# Fitting a helical minibinder to a cupin surface

How can a few helices grip a surface that mixes greasy side chains, exposed backbone and charges of both signs? Covering nonpolar groups is generally favorable, but any polar group that gives up its water needs a suitable partner in return. This is the problem posed by a patch of strands and loops on the target, a cupin domain-containing protein from Bacillales.

Target sequence: MYYNGYYYAQTPMQQQPFHPMLPQHPMLPNFPWPWPPQDDSTSLRDHGRHPYVTNLRQATMRNRAFRRTIWTGSRLQTTVMSIPVGGDIGMERHPATDQFFYIEEGQGFVRIGDRRDRAEIERVVNPGDAIFVPAGKWHNIVNIAHRPLKLFSIYAPPEHRFGTVNEQKT

Starting minibinder, 76 residues: SKEAKDDMNFLAAAIKALLDAVVDGETTLADAMDIYKKLLKRVADKSPELGKEFIEKVKKLMKEFKKKYKEKKAQE

Nothing here is measured: all structures and effects on binding are computed predictions. Each step makes one mutation in the binder and compares the result with the best design so far.

## Step 1: D31T

Q: Is D31T predicted to be deleterious to binding of the target?

A: Yes, it is predicted to be deleterious. Asp31, on the binder's second helix, rests against the target's loop residue His146. With threonine there, the binder cannot be placed reliably on the target, so no new contacts are available to explain the loss. Asp31 stays.

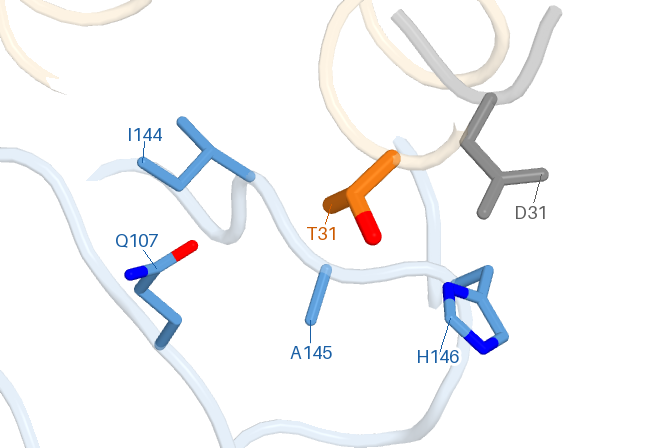
D31T near target Gln107, Ile144, Ala145 and His146, with the old side chain in gray, the new one in orange and target residues in blue. The close-ups each come from a single predicted structure, whose polar contacts are dashed; the text goes by what most predictions agree on, which may be fewer bonds.

## Step 2: L18H

Q: Rate the expected effect of L18H: helps, hurts, or neutral?

A: It is expected to hurt. Leu18, on the binder's first helix, makes a nonpolar contact with target Ile144. Histidine is more polar and plausibly a poorer partner for isoleucine, though this variant's docking is too uncertain to confirm that. Leu18 is kept.

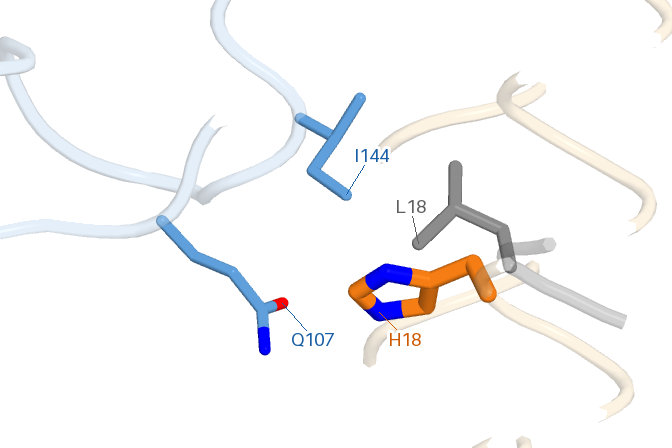
L18H beside target Gln107 and Ile144.

## Step 3: L39F

Q: How would L39F change the binder's engagement with the target?

A: It greatly strengthens predicted engagement. Leu39, on the binder's second helix, lies against target Gly86. Phenylalanine keeps that contact and also reaches target Val142, while binder Phe10 loses touch with target Val110. Glycine leaves the backbone accessible, and the larger, flat ring probably fills the space between that loop and the valine more completely. Phe39 is carried forward.

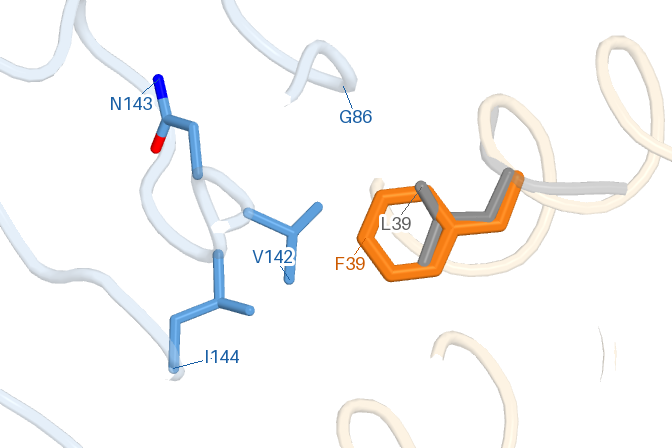
L39F among target Gly86, Val142, Asn143 and Ile144.

## Step 4: I35M

Q: Say what I35M does to the interaction with the target.

A: It tightens the modelled interaction. On the binder's second helix, Ile35 touches target Ile144 and His146; methionine adds the intervening Ala145. Its longer, unbranched chain may follow this loop more closely. Elsewhere, binder Asp6 gains a salt bridge to target Arg116, while binder Asp34 and Lys38 ease away from target His146 and Gly86, respectively. Met35 joins Phe39 in the best design so far.

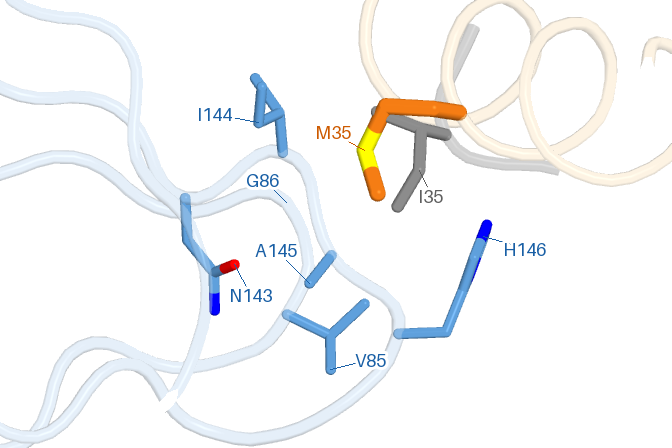
I35M with target Val85, Gly86, Ile144, Ala145 and His146.

## Step 5: D34N

Q: Is D34N deleterious to binding of the target?

A: No, it is predicted to be neutral. Asp34, on the binder's second helix, now only grazes target His146, and asparagine does the same. The negative charge appears to contribute little at this fringe. Asp34 remains.

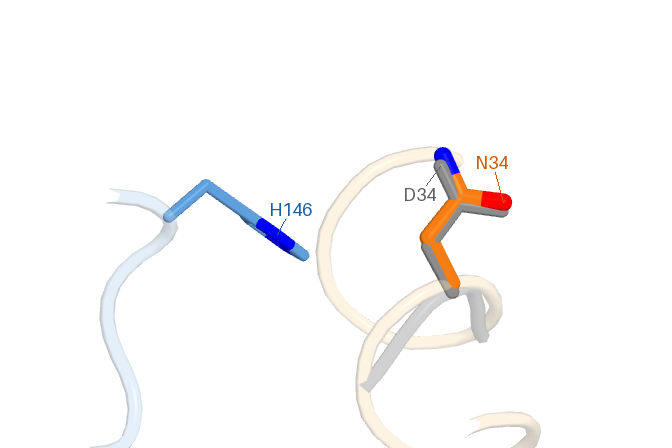
D34N next to target His146.

## Step 6: R42L

Q: Rate R42L: helps, hurts, or neutral?

A: It hurts predicted binding badly. Arg42, on the binder's second helix, donates a hydrogen bond to the backbone of target Gly86 and forms a salt bridge with target Asp88. Leucine can do neither and merely brushes Gly86. Binder Asp6 also loses its bridge to target Arg116, and binder Met35 its contact with target His146. The lost polar bonds likely outweigh any relief of repulsion from the target's nearby Lys169. Arg42 stays.

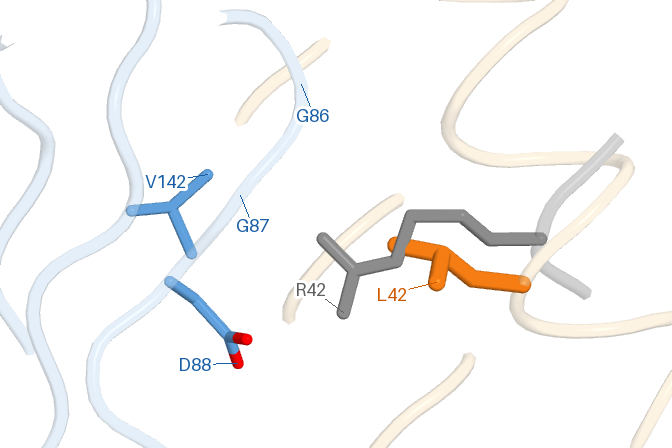
R42L facing target Gly86, Gly87, Asp88 and Val142.

## Step 7: D31M

Q: How would D31M change the binder's engagement with the target?

A: It leaves computed engagement about the same. In the best design so far, binder Asp31 leans on target His146 and shares a backbone hydrogen bond with it. Methionine keeps the contact without the bond. The charge therefore seems dispensable, and threonine's earlier loss may instead reflect its branching next to the backbone, which suits helices poorly. Asp31 is retained.

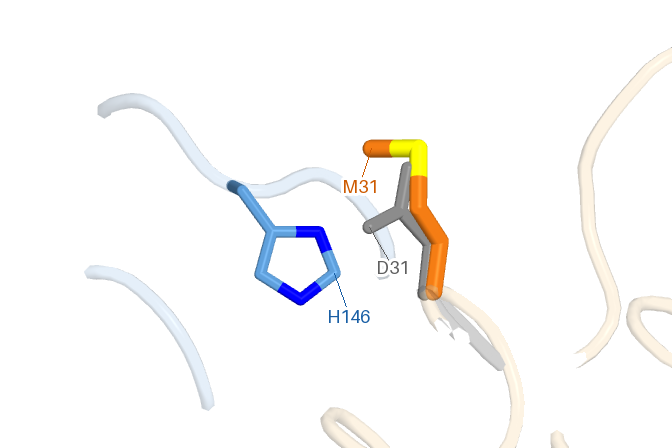
D31M alongside target His146.

## Step 8: L18Y

Q: Say what L18Y does to the interaction with the target.

A: It loosens the predicted interaction sharply. Like Leu18, the binder's new tyrosine touches target Ile144, and it adds hydrogen bonds to that residue's backbone and to target His146. However, binder Met35 loses contact with His146. The bulky ring may disturb its neighbors, and its hydrogen bonds may not repay the cost of shedding water. Together with histidine's result, this suggests a position unsuited to polar rings. Leu18 stays.

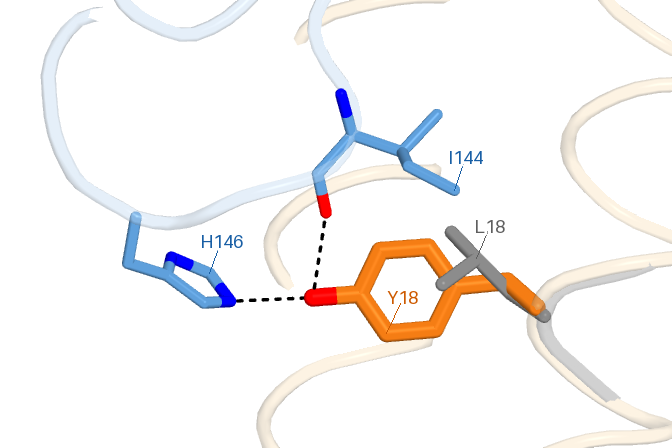
L18Y with target Ile144 and His146.

## Step 9: A74K

Q: Is A74K deleterious to binding of the target?

A: No, the prediction is neutral. Position 74 lies on the binder's third helix, where neither alanine nor lysine makes lasting contact with the target. The added charge presumably just sits in water. Ala74 remains.

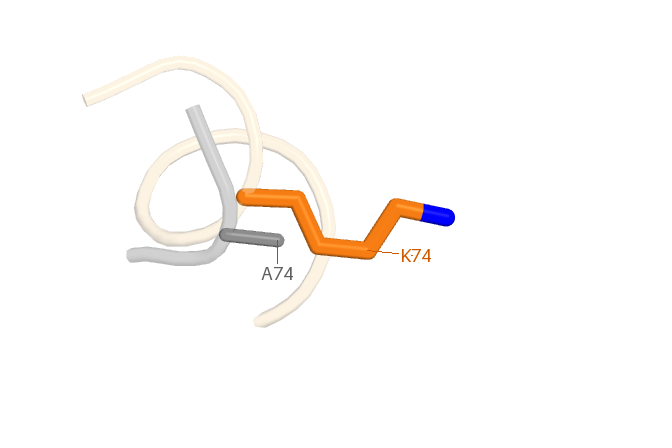
A74K, with no target residue near enough to be drawn.

## Step 10: L11E

Q: Rate L11E: helps, hurts, or neutral?

A: It hurts modelled binding. Leu11, on the binder's first helix, meets target Val142, whereas glutamate finds no stable partner. Binder Phe10 regains target Val110, but binder Arg42 loses its salt bridge to target Asp88 and is no longer near target Lys169. A carboxylate is probably a poor neighbor for valine, and might also draw the arginine away. Leu11 is kept.

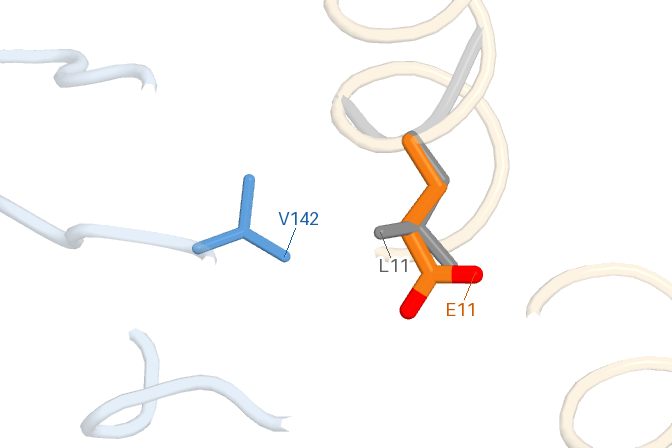
L11E near target Val142.

## Step 11: F10W

Q: How would F10W change the binder's engagement with the target?

A: It greatly weakens predicted engagement. Phe10, on the binder's first helix, sits among the target's strand residues Phe109, Arg111, Asn140 and Val142. Tryptophan keeps these and adds target Glu122 and Ile141, but the wider interface rearranges.

Binder Glu3 trades a backbone hydrogen bond with target Arg116 for a salt bridge, binder Asp6 loses its bridge to that arginine, and binder Met35 leaves target His146. Binder Lys2 and Phe39 gain packing against target Asp117 and Ile144, respectively. The larger ring may force the helices into a poorer overall fit despite the added contacts. Phe10 stays.

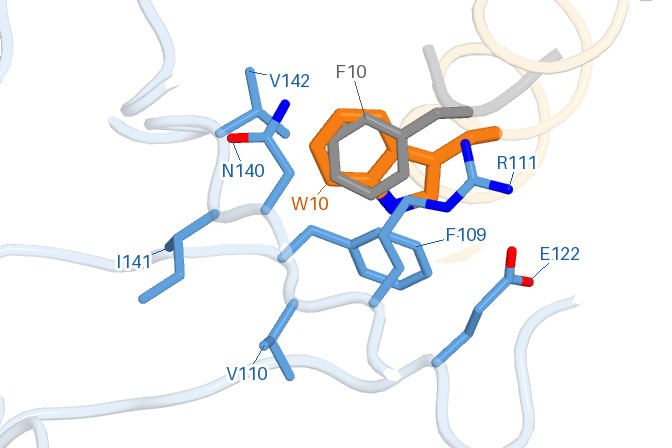
F10W amid target Phe109, Arg111, Glu122, Asn140, Ile141 and Val142.

## Step 12: D34K

Q: Say what D34K does to the interaction with the target.

A: Nothing notable; the predicted interaction holds. Lysine settles against target His146, which binder Asp34 only skims. Since neither removing nor reversing the charge matters much, this position seems permissive. The mutation is not carried forward.

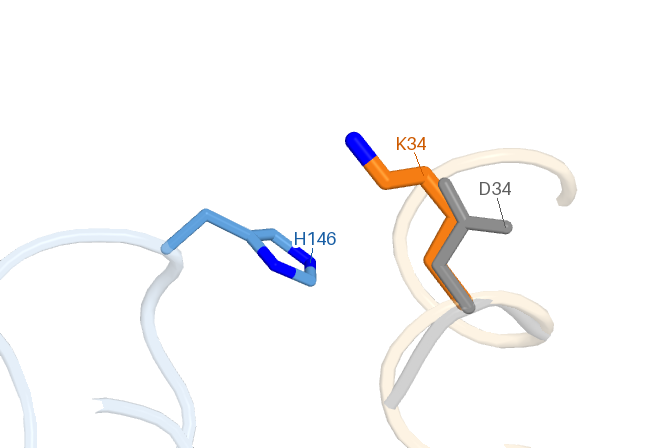
D34K beside target His146.

## Step 13: F10L

Q: Is F10L deleterious to binding of the target?

A: Yes, it is computed to be deleterious. Leucine touches target Phe109, Arg111, Asn140 and Val142, just as binder Phe10 does, so the partners alone do not explain the loss. A smaller, nonaromatic side chain may cover them less fully. With tryptophan also worse, phenylalanine looks the closest fit of those tried, and it is kept.

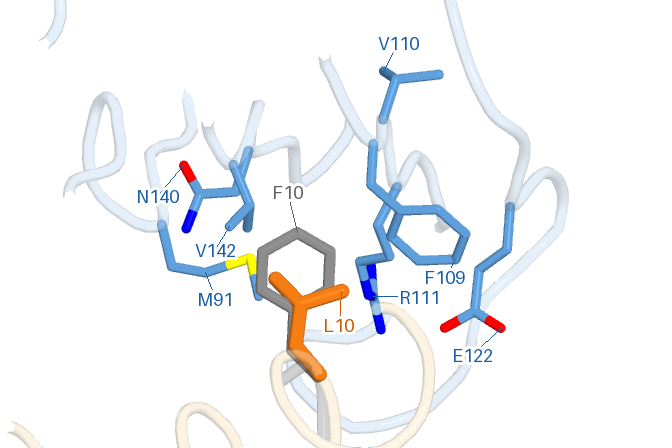
F10L among target Met91, Phe109, Arg111, Asn140 and Val142.

## Step 14: F39W

Q: Rate F39W: helps, hurts, or neutral?

A: Neutral, by prediction. Binder Phe39 contacts target Gly86 and Val142. Tryptophan keeps Val142, hydrogen-bonds to the Gly86 backbone and reaches target Ile144. Meanwhile, binder Leu11 slips from target Val142 and binder Met35 from target Ala145, so gains and losses may cancel. Phe39 remains.

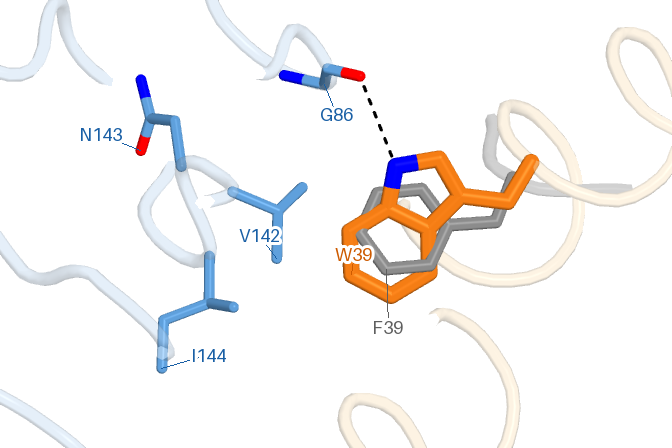
F39W facing target Gly86, Val142, Asn143 and Ile144.

## Step 15: A21L

Q: How would A21L change the binder's engagement with the target?

A: It strengthens modelled engagement. Ala21, on the binder's first helix, has no consistent contact with the target. Leucine reaches Val124 on a target strand, probably extending the buried nonpolar surface at little cost to existing contacts. Leu21 joins Met35 and Phe39 in the best design so far.

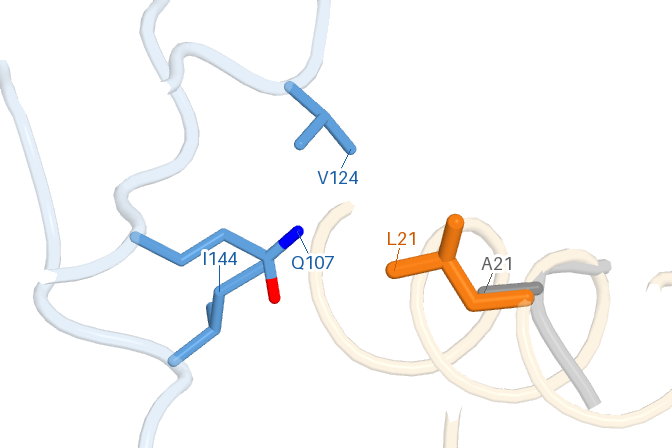
A21L with target Gln107, Val124 and Ile144.

## Step 16: K2Y

Q: Say what K2Y does to the interaction with the target.

A: Nothing notable; the interaction is expected to hold. Lys2, at the start of the binder's first helix, forms a salt bridge with target Asp117. Tyrosine gives this up for a glancing touch on target Arg116. The bridge may be worth little because water competes well for charges at an interface's rim. Lys2 stays.

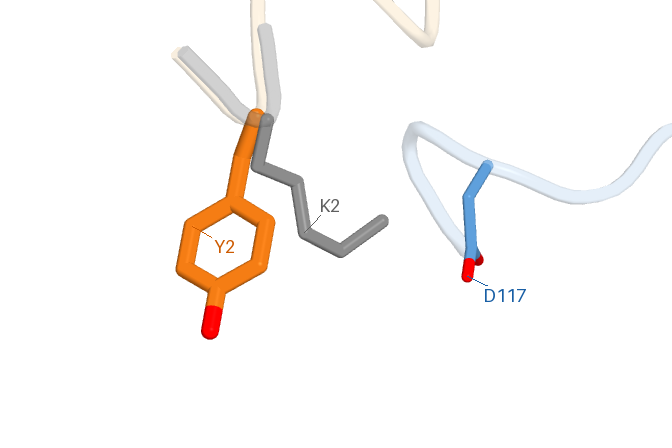
K2Y near target Asp117.

## Step 17: L11F

Q: Is L11F deleterious to binding of the target?

A: No, its predicted effect is neutral. Binder Leu11 now has only marginal contact with target Val142, and phenylalanine makes a fuller one without clear benefit. Either nonpolar side chain seems acceptable where glutamate is not. Leu11 is retained.

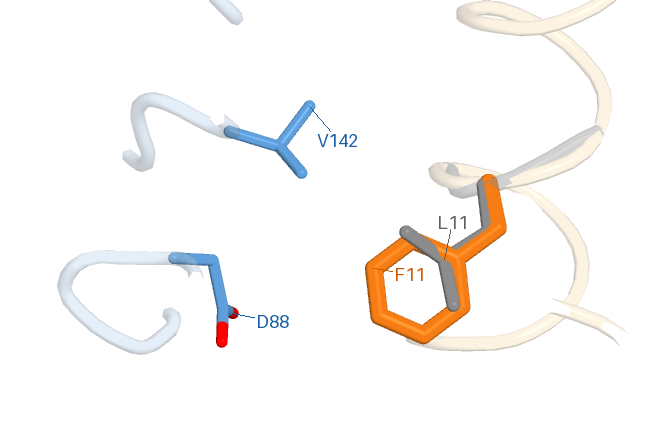
L11F alongside target Asp88 and Val142.

## Step 18: R42K

Q: Rate R42K: helps, hurts, or neutral?

A: Neutral for computed binding. Lysine preserves binder Arg42's hydrogen bond to the backbone of target Gly86 and its salt bridge with target Asp88, without the close approach to target Lys169. Set against leucine's large loss, this suggests that a positively charged hydrogen-bond donor is what matters. Arg42 stays.

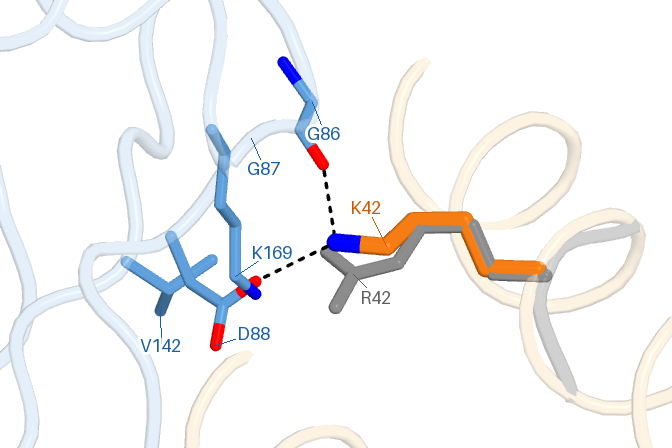
R42K with target Gly86, Gly87, Asp88, Val142 and Lys169.

## The resulting design

The overall best design carries A21L, I35M and L39F. It ranks far above the start in predicted binding, and its interface is modelled with confidence.

Final sequence: SKEAKDDMNFLAAAIKALLDLVVDGETTLADAMDMYKKFLKRVADKSPELGKEFIEKVKKLMKEFKKKYKEKKAQE

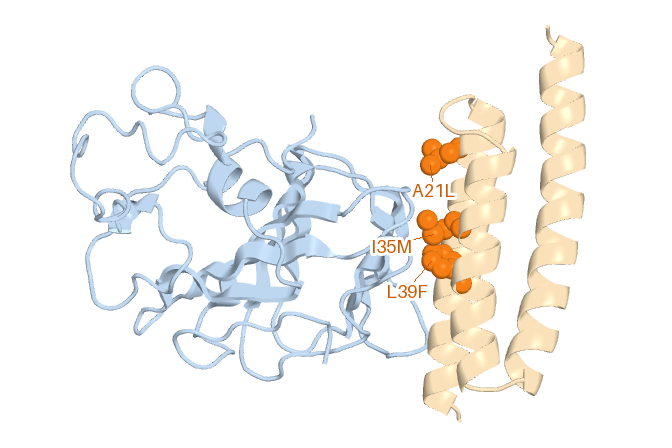
The whole final complex, with the target in pale blue, the binder in pale orange and the side chains that differ from the start as orange spheres.

## What this target wants from a binder

The predictions favor a closely fitted nonpolar face spread across two helices. On the binder's first helix, they favor phenylalanine at position 10, over target Phe109, Arg111, Asn140 and Val142, with leucine at 18 against target Ile144 and leucine at 21 reaching target Val124. On the second, they favor a flexible methionine at 35 along the target's Ile144 to His146 loop, and an aromatic ring at 39 spanning target Gly86 and Val142. Beside this face, arginine or lysine at binder position 42 pairs with target Asp88 and the Gly86 backbone.

Binder positions 2, 34 and 74 tolerate the mutations tried, and position 11 accepts leucine or phenylalanine. The predictions disfavor tryptophan or leucine at 10, an acid at 11, polar rings at 18, threonine at 31 and a nonpolar replacement at 42. They favor added bulk where it reaches uncovered nonpolar surface while leaving the rest of the interface well seated.